The target is a universal stress protein from Streptomycetaceae.

Target sequence: MPTTSARRPCPEQRVLVLVGFNGSPRGDRALAYAAGHAARTGADLLLLAADEDPALWPTHVRRRDQRVQALLRQAEAVLAGLDVRWRMQISDAAPSAALRDCARRCHADLIVVGASTARWRRLLSHRVGAALARDAPAPILVVP

Starting minibinder: MRVFFTFDFVRPGEDPDDPELVLTLESPTPAGDAADERASRALAVAIIEATTGLSVVGNFDEFVESFTDEEIEAAAQ

The two are predicted to dock like this:
């Protein structure tokens, strides 16, 4: 892993923006910001959907497939008309661990997430950012 | 205790206590002020300002926060 947090030393690699995506309205705001940033900087966009609702094997498989298709449709709707190259990955891990592991594995240059409550927007955003930035390979951008 | 750089971005003329975006980076050292680290932070902030039209609040060099491990764990839940 490079010791710098900014641009990659290889000029041929595209910058990668990783965004946590769960289909909520706040998650859609985070996705829209990440997509706009990626479009303007020429970066690739990777959506990470972490499954927070584990289920027994037969039921879990059917529900997971339906959820994945719903997330894809929602992502396509939010990203419609934007000139951004994007893909999506699914993880069964806890959201913060999934984001850090994915960012490390895929060499993300920026991690974008939504905050969970409006009442504590600034304070929560600072603490969420710090919680994710701990041991993270890239900066965290929190969308309140 | 861990040290983080936190940058709040607001729309010009709007309330600085209600940021549109918050950028957070952990300092790899407690001092967190090595020249290449500072340049990296400055670049990250400049890119966000350029791509969004938002403005970072306050003095760039003074946006340092520290959190206890307990505070970080509470936010991670």
């Amino acid at each position: 892993m490079p010791t710098t947090s900014a641009r990659r030393p290889c000029p041929e690699q595209r910058v990668l923006v990783l965004v946590g995506f769960n289909g909520s309205p706040r998650g859609d705001r985070a996705l829209a910001y990440a997509a706009g940033h990626a479009a303007r900087t020429g970066a690739d966009l990777l959506l990470l959907a972490a499954d927070e609702d584990p289920a027994l094997w037969p039921t879990h498989v059917r529900r997971r497939d339906q959820r994945v298709q719903a997330l894809l449709r929602q992502a396509e709707a939010v990203l419609a008309g934007l000139d951004v190259r994007w893909r999506m990955q699914i993880s069964d891990a806890a959201p913060s661990a999934a984001l850090r592991d994915c960012a490390r594995r895929c060499h993300a240059d920026l991690i974008v997430v939504g905050a969970s409550t409006a009442r504590w927007r600034r304070l929560l955003s600072h603490r969420v950012g710090a919680a994710l930035a701990r041991d993270a390979p890239a900066p965290i951008l929190v969308v309140p | 205790m861990r040290v983080f750089f936190t940058f709040d971005f607001v729309r010009p003329g709007e309330d600085p206590d209600d940021p549109e975006l918050v950028l957070t980076l952990e300092s790899p050292t407690p001092a967190g002020d090595a020249a290449d680290e500072r340049a990296s932070r400055a670049l990250a902030v400049a890119i966000i300002e350029a791509t969004t039209g938002l403005s970072v609040v306050g003095n760039f060099d003074e946006f340092v926060e520290s959190f206890t491990d307990e505070e970080i764990e509470a936010a991670a839940q």

All structures and outcomes here are model predictions, and none has been checked by experiment.

The first variant was I72A, in the binder's second helix, where isoleucine packed against target A131 and R134. Predicted affinity was essentially unchanged, and the starting design was kept. Alanine still touched A131 but no longer reached R134. Binder F67 picked up contacts with both, which may have offset the loss.

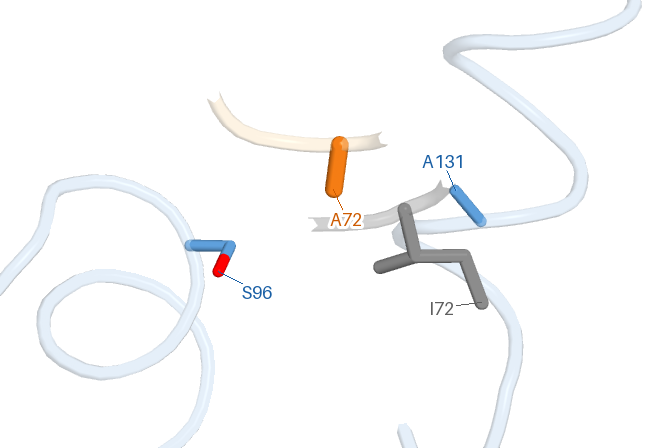
I72A with target S96 and A131, showing the old side chain in gray, the new one in orange and target residues in blue. These views use one predicted model apiece and draw its polar contacts as dashes; a bond that most other predictions lack is treated as absent in the text.

V22G changed the binder's second strand. V22 lay against target S125 and H126 and made a backbone hydrogen bond with V142. The variant scored far below the starting design, and no reliable complex was modelled. Glycine removes the side-chain packing and makes the backbone more flexible, which probably loosened the pairing with the target's strand.

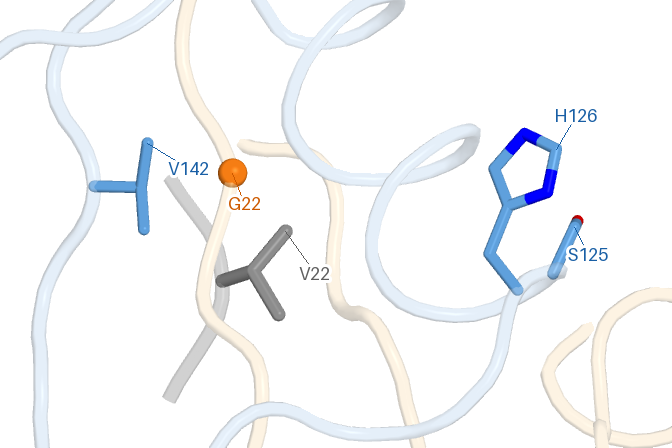
V22G with target S125, H126 and V142.

T51I altered the binder's first helix, where threonine rested on target R40 and hydrogen-bonded to it through the backbone. Predicted affinity fell sharply, and the binder's placement became uncertain. Isoleucine could in principle keep a backbone bond, so the added bulk or the missing hydroxyl was the likelier cause.

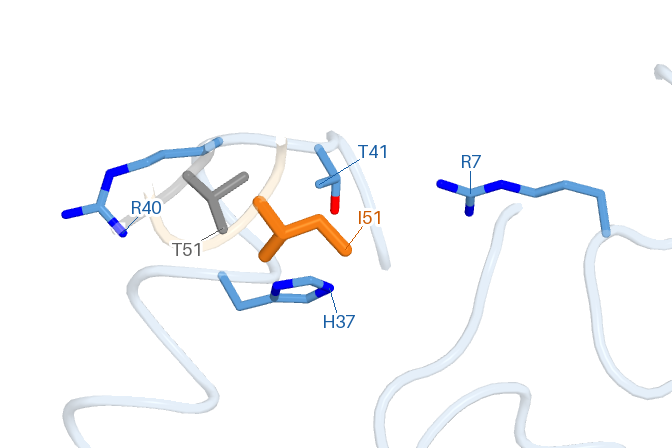
T51I laid onto the earlier pose, with target R7, H37, R40 and T41.

E20K/V22P returned to the second strand. Binder E20 formed a salt bridge with target R29 and a hydrogen bond with Y33, while V22 paired with V142 and touched S125 and H126. This variant was predicted to bind much more weakly, with no dependable binding mode. Either change could have been responsible: lysine would face a positive arginine, and proline lacks the backbone NH used in strand pairing.

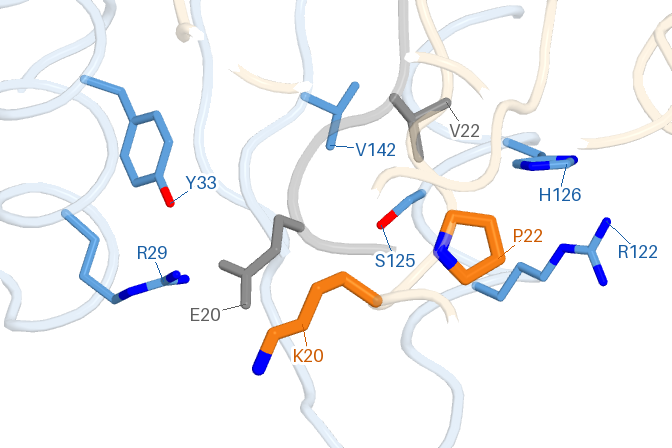
E20K/V22P laid onto the earlier pose, with target R29, Y33, R122, S125, H126 and V142.

F4A/L23K replaced two hydrophobic binder residues. F4, on the first strand, covered target A130, A133 and R134, and L23, on the second, met L141. The pair scored far below the starting design and could not be placed with confidence. Losing the aromatic ring and putting a charge beside a leucine could each weaken hydrophobic packing, but their effects were not separated.

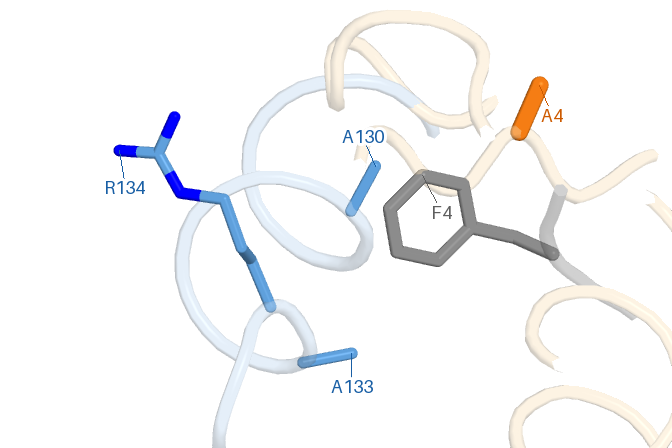
F4A laid onto the earlier pose, with target A130, A133 and R134.

P19T lay in the loop leading into the binder's second strand, where proline leaned on target R122. Predicted affinity decreased greatly, and no clear arrangement of the complex emerged. The rigid proline ring may have both supplied that contact and held the loop in shape for the strand that follows.

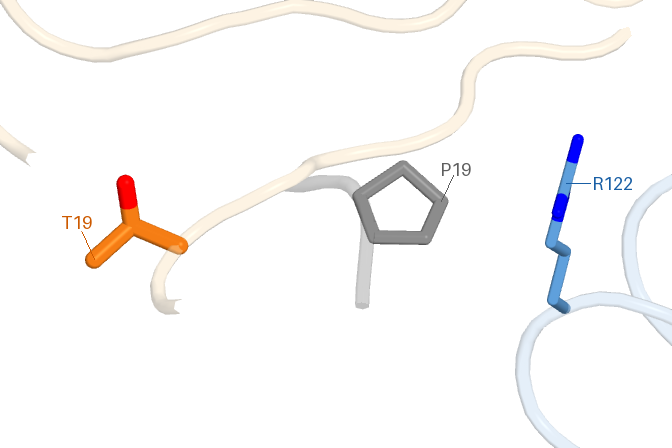
P19T laid onto the earlier pose, with target R122.

T51W put a large aromatic residue in place of the binder threonine that contacted target R40. It was predicted to bind more weakly than the starting design. Tryptophan kept the backbone bond to R40, packed against target H37, T41, L110 and L141, and hydrogen-bonded to T41. These extra contacts do not explain the decrease, though together with T51I the result suggested that added bulk is poorly accommodated here.

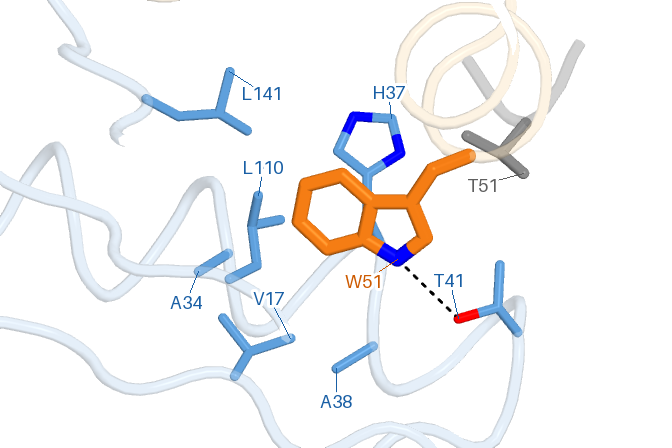
T51W with target V17, A34, H37, A38, T41, L110 and L141.

L21D changed a second-strand leucine of the binder that sat against target Y33, L141 and V143. The variant scored far lower, and the model found no convincing way to dock it. A short, charged side chain would probably cover this hydrophobic patch poorly and be costly to remove from water.

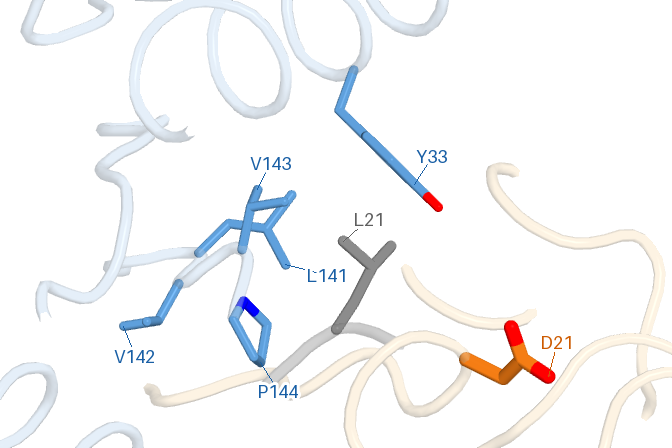
L21D laid onto the earlier pose, with target Y33, L141, V142, V143 and P144.

L43R, in the binder's first helix, replaced a leucine that had no persistent contact with the target. Predicted affinity increased, and this became the best design so far. The arginine made no lasting contact either, so the interface did not account for the gain. Exchanging a hydrophobic residue for a polar one that suits helices may have benefited the binder itself.

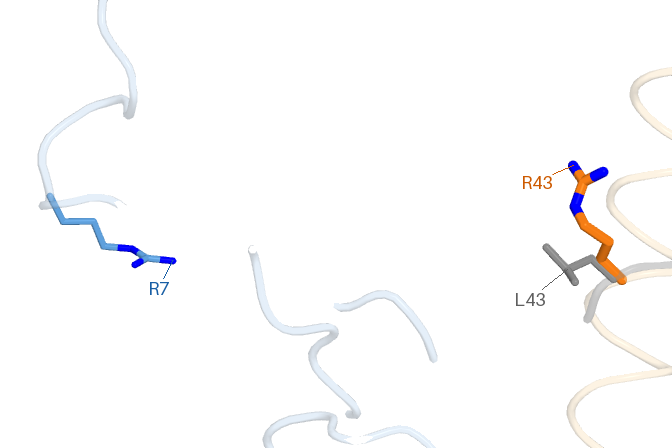
L43R with target R7.

A31D/A46R was added to that design, changing one alanine in a binder loop and another in the first helix, neither in steady contact with the target. The variant was predicted to bind more tightly, and both changes were carried forward. Neither new side chain engaged the target consistently, and binder T52 lost a contact with target Y33. The contacts left the gain unexplained, and it could not be assigned to one change.

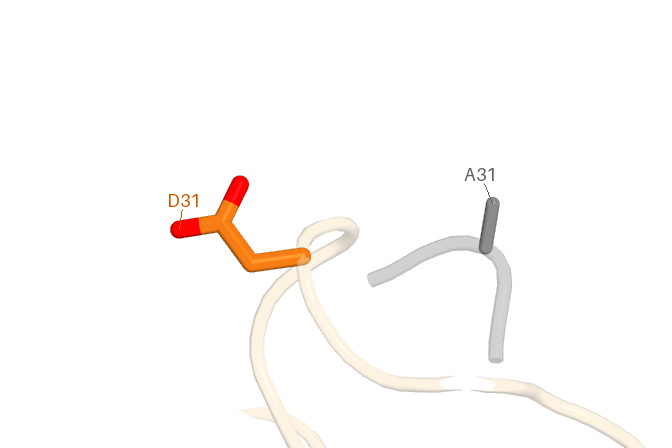
A31D, with no target residue close enough to be drawn.

L21F revisited the binder leucine facing target Y33, L141 and V143. It scored above the best design so far and took its place. Phenylalanine touched the same residues, probably covering them more fully and adding an aromatic partner for Y33. Elsewhere, binder R43 came to rest on target P139 and binder I47 on L110, while binder R2 exchanged its salt bridge with D135 for a hydrogen bond to the R134 backbone. The contacts of binder F4 with A130 and of binder E20 with Y33 were lost.

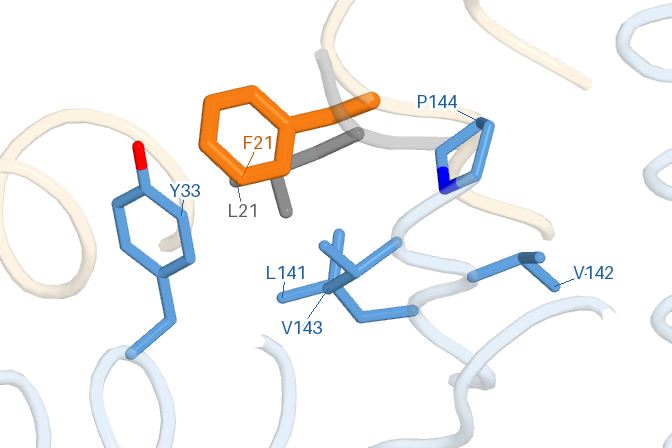
L21F with target Y33, L141, V142, V143 and P144.

F21W further enlarged the binder residue lying on target Y33, L141 and V143. Predicted affinity dropped steeply, so phenylalanine stayed. Tryptophan retained Y33 and L141 but lost V143. Its wider ring system probably could not seat properly, suggesting that the patch favors a hydrophobic side chain only up to a certain size.

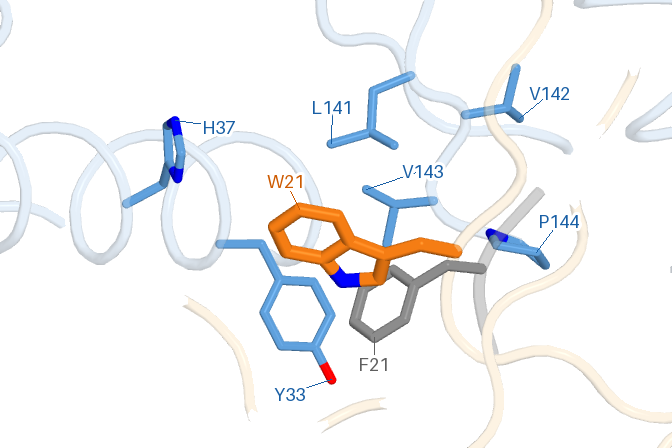
F21W with target Y33, H37, L141, V142, V143 and P144.

I72A was tried again, now in a design where the binder's isoleucine touched only target R134. This time it was predicted to bind more tightly, and the change was kept. Alanine merely grazed target A130, while binder I47 gained packing on H37 and binder E65 on H126. The smaller residue may have let the rest of the binder settle closer. Since the same change had been neutral in the starting design, its benefit appeared to depend on the changes adopted in between.

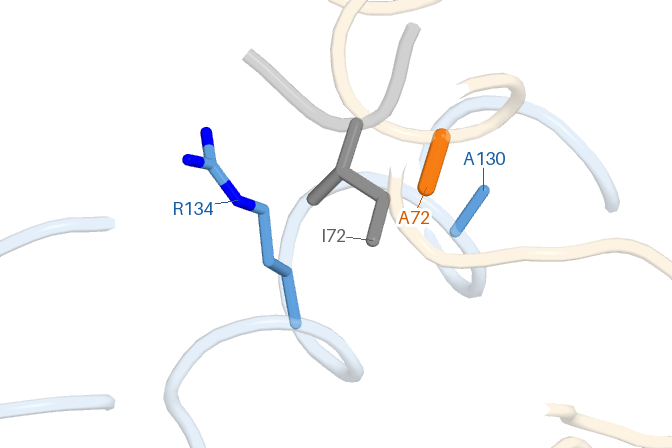
I72A with target A130 and R134.

E65F altered the binder's third strand, where glutamate formed a salt bridge with target R122 and both hydrogen-bonded to and packed against H126. The variant scored below the best design so far. Phenylalanine found no stable contact, and the binder shifted: its D8 lost bonds to R122 and H126, and its T6 left H126. New contacts elsewhere, including binder F21 with target P144, apparently did not make up for the broken polar network.

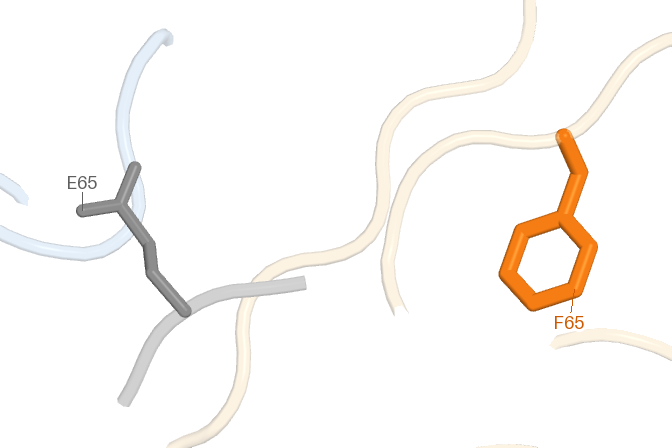
E65F, with no target residue close enough to be drawn.

I47L exchanged one isomer for another in the binder's first helix. I47 packed against target H37, L110 and P139, with a backbone hydrogen bond to H37. The variant was predicted to bind far more weakly, and its position on the target was unresolved. As the two side chains have similar size and hydrophobicity, the site probably depended on isoleucine's branching close to the backbone.

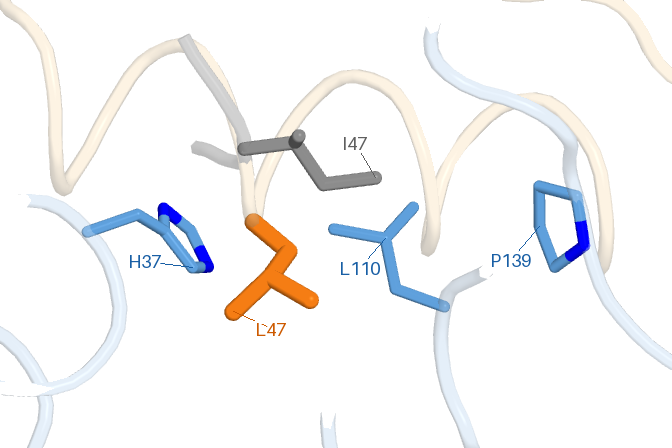
I47L with target H37, L110 and P139.

P16G/T51S combined a loop change with a helix change. Binder P16 only brushed target R122, whereas T51 by now packed on Y33 and L141, hydrogen-bonded to H37 and kept its backbone bond to R40. Predicted affinity decreased greatly, and no trustworthy complex was obtained. Glycine may have loosened the loop, or serine may have lost the packing of threonine's methyl group, and the variant did not distinguish the two.

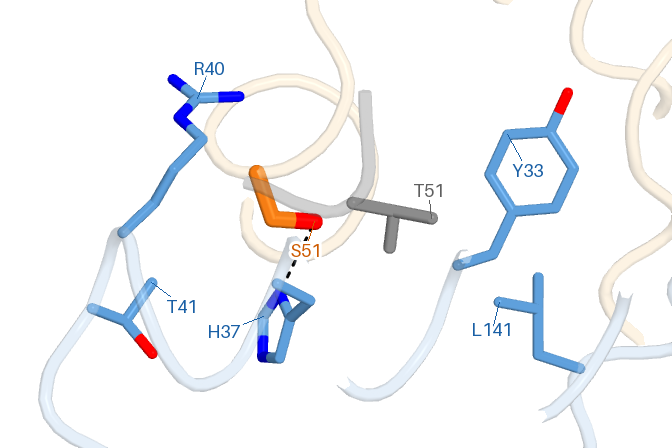
T51S with target Y33, H37, R40, T41 and L141.

The best design overall carried L21F/A31D/L43R/A46R/I72A. It scored far above the starting design, and its interface was modelled with confidence.

Final sequence: MRVFFTFDFVRPGEDPDDPEFVLTLESPTPDGDAADERASRARAVRIIEATTGLSVVGNFDEFVESFTDEEAEAAAQ

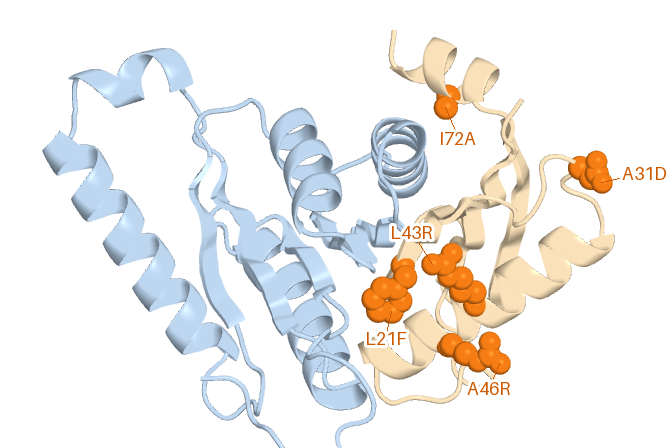
The final complex, with the target in pale blue, the binder in pale orange and side chains that differ from the start as orange spheres.

Overall, the predictions favored a binder strand paired with the target's strand, through backbone bonds from binder V22 to target V142 and from binder T24 to target I140. Hydrophobic side chains flanked this pairing, with binder L23 on target L141 and binder L25 on target P139. Binder position 21, facing target Y33, L141 and V143, did best with phenylalanine, ahead of leucine, while aspartate and tryptophan fared poorly. In the binder's first helix, the preferred residues were isoleucine at 47, against target H37, L110 and P139, and the small, polar threonine at 51, by target H37 and R40.

Around this core, the favored design met the target's arginines with acidic residues: binder D8 and E65 at R122 and H126, D18 at R121, and E20 at R29. It also kept binder P19 on target R122 and binder F4 on target A133. Added charges were accepted at binder positions 31, 43 and 46, outside the core, and alanine suited position 72 once the other changes were present. The predictions argued against glycine in the pairing strand, charge on the hydrophobic patch, extra bulk at 51, and replacing P19 with threonine, I47 with leucine or E65 with phenylalanine.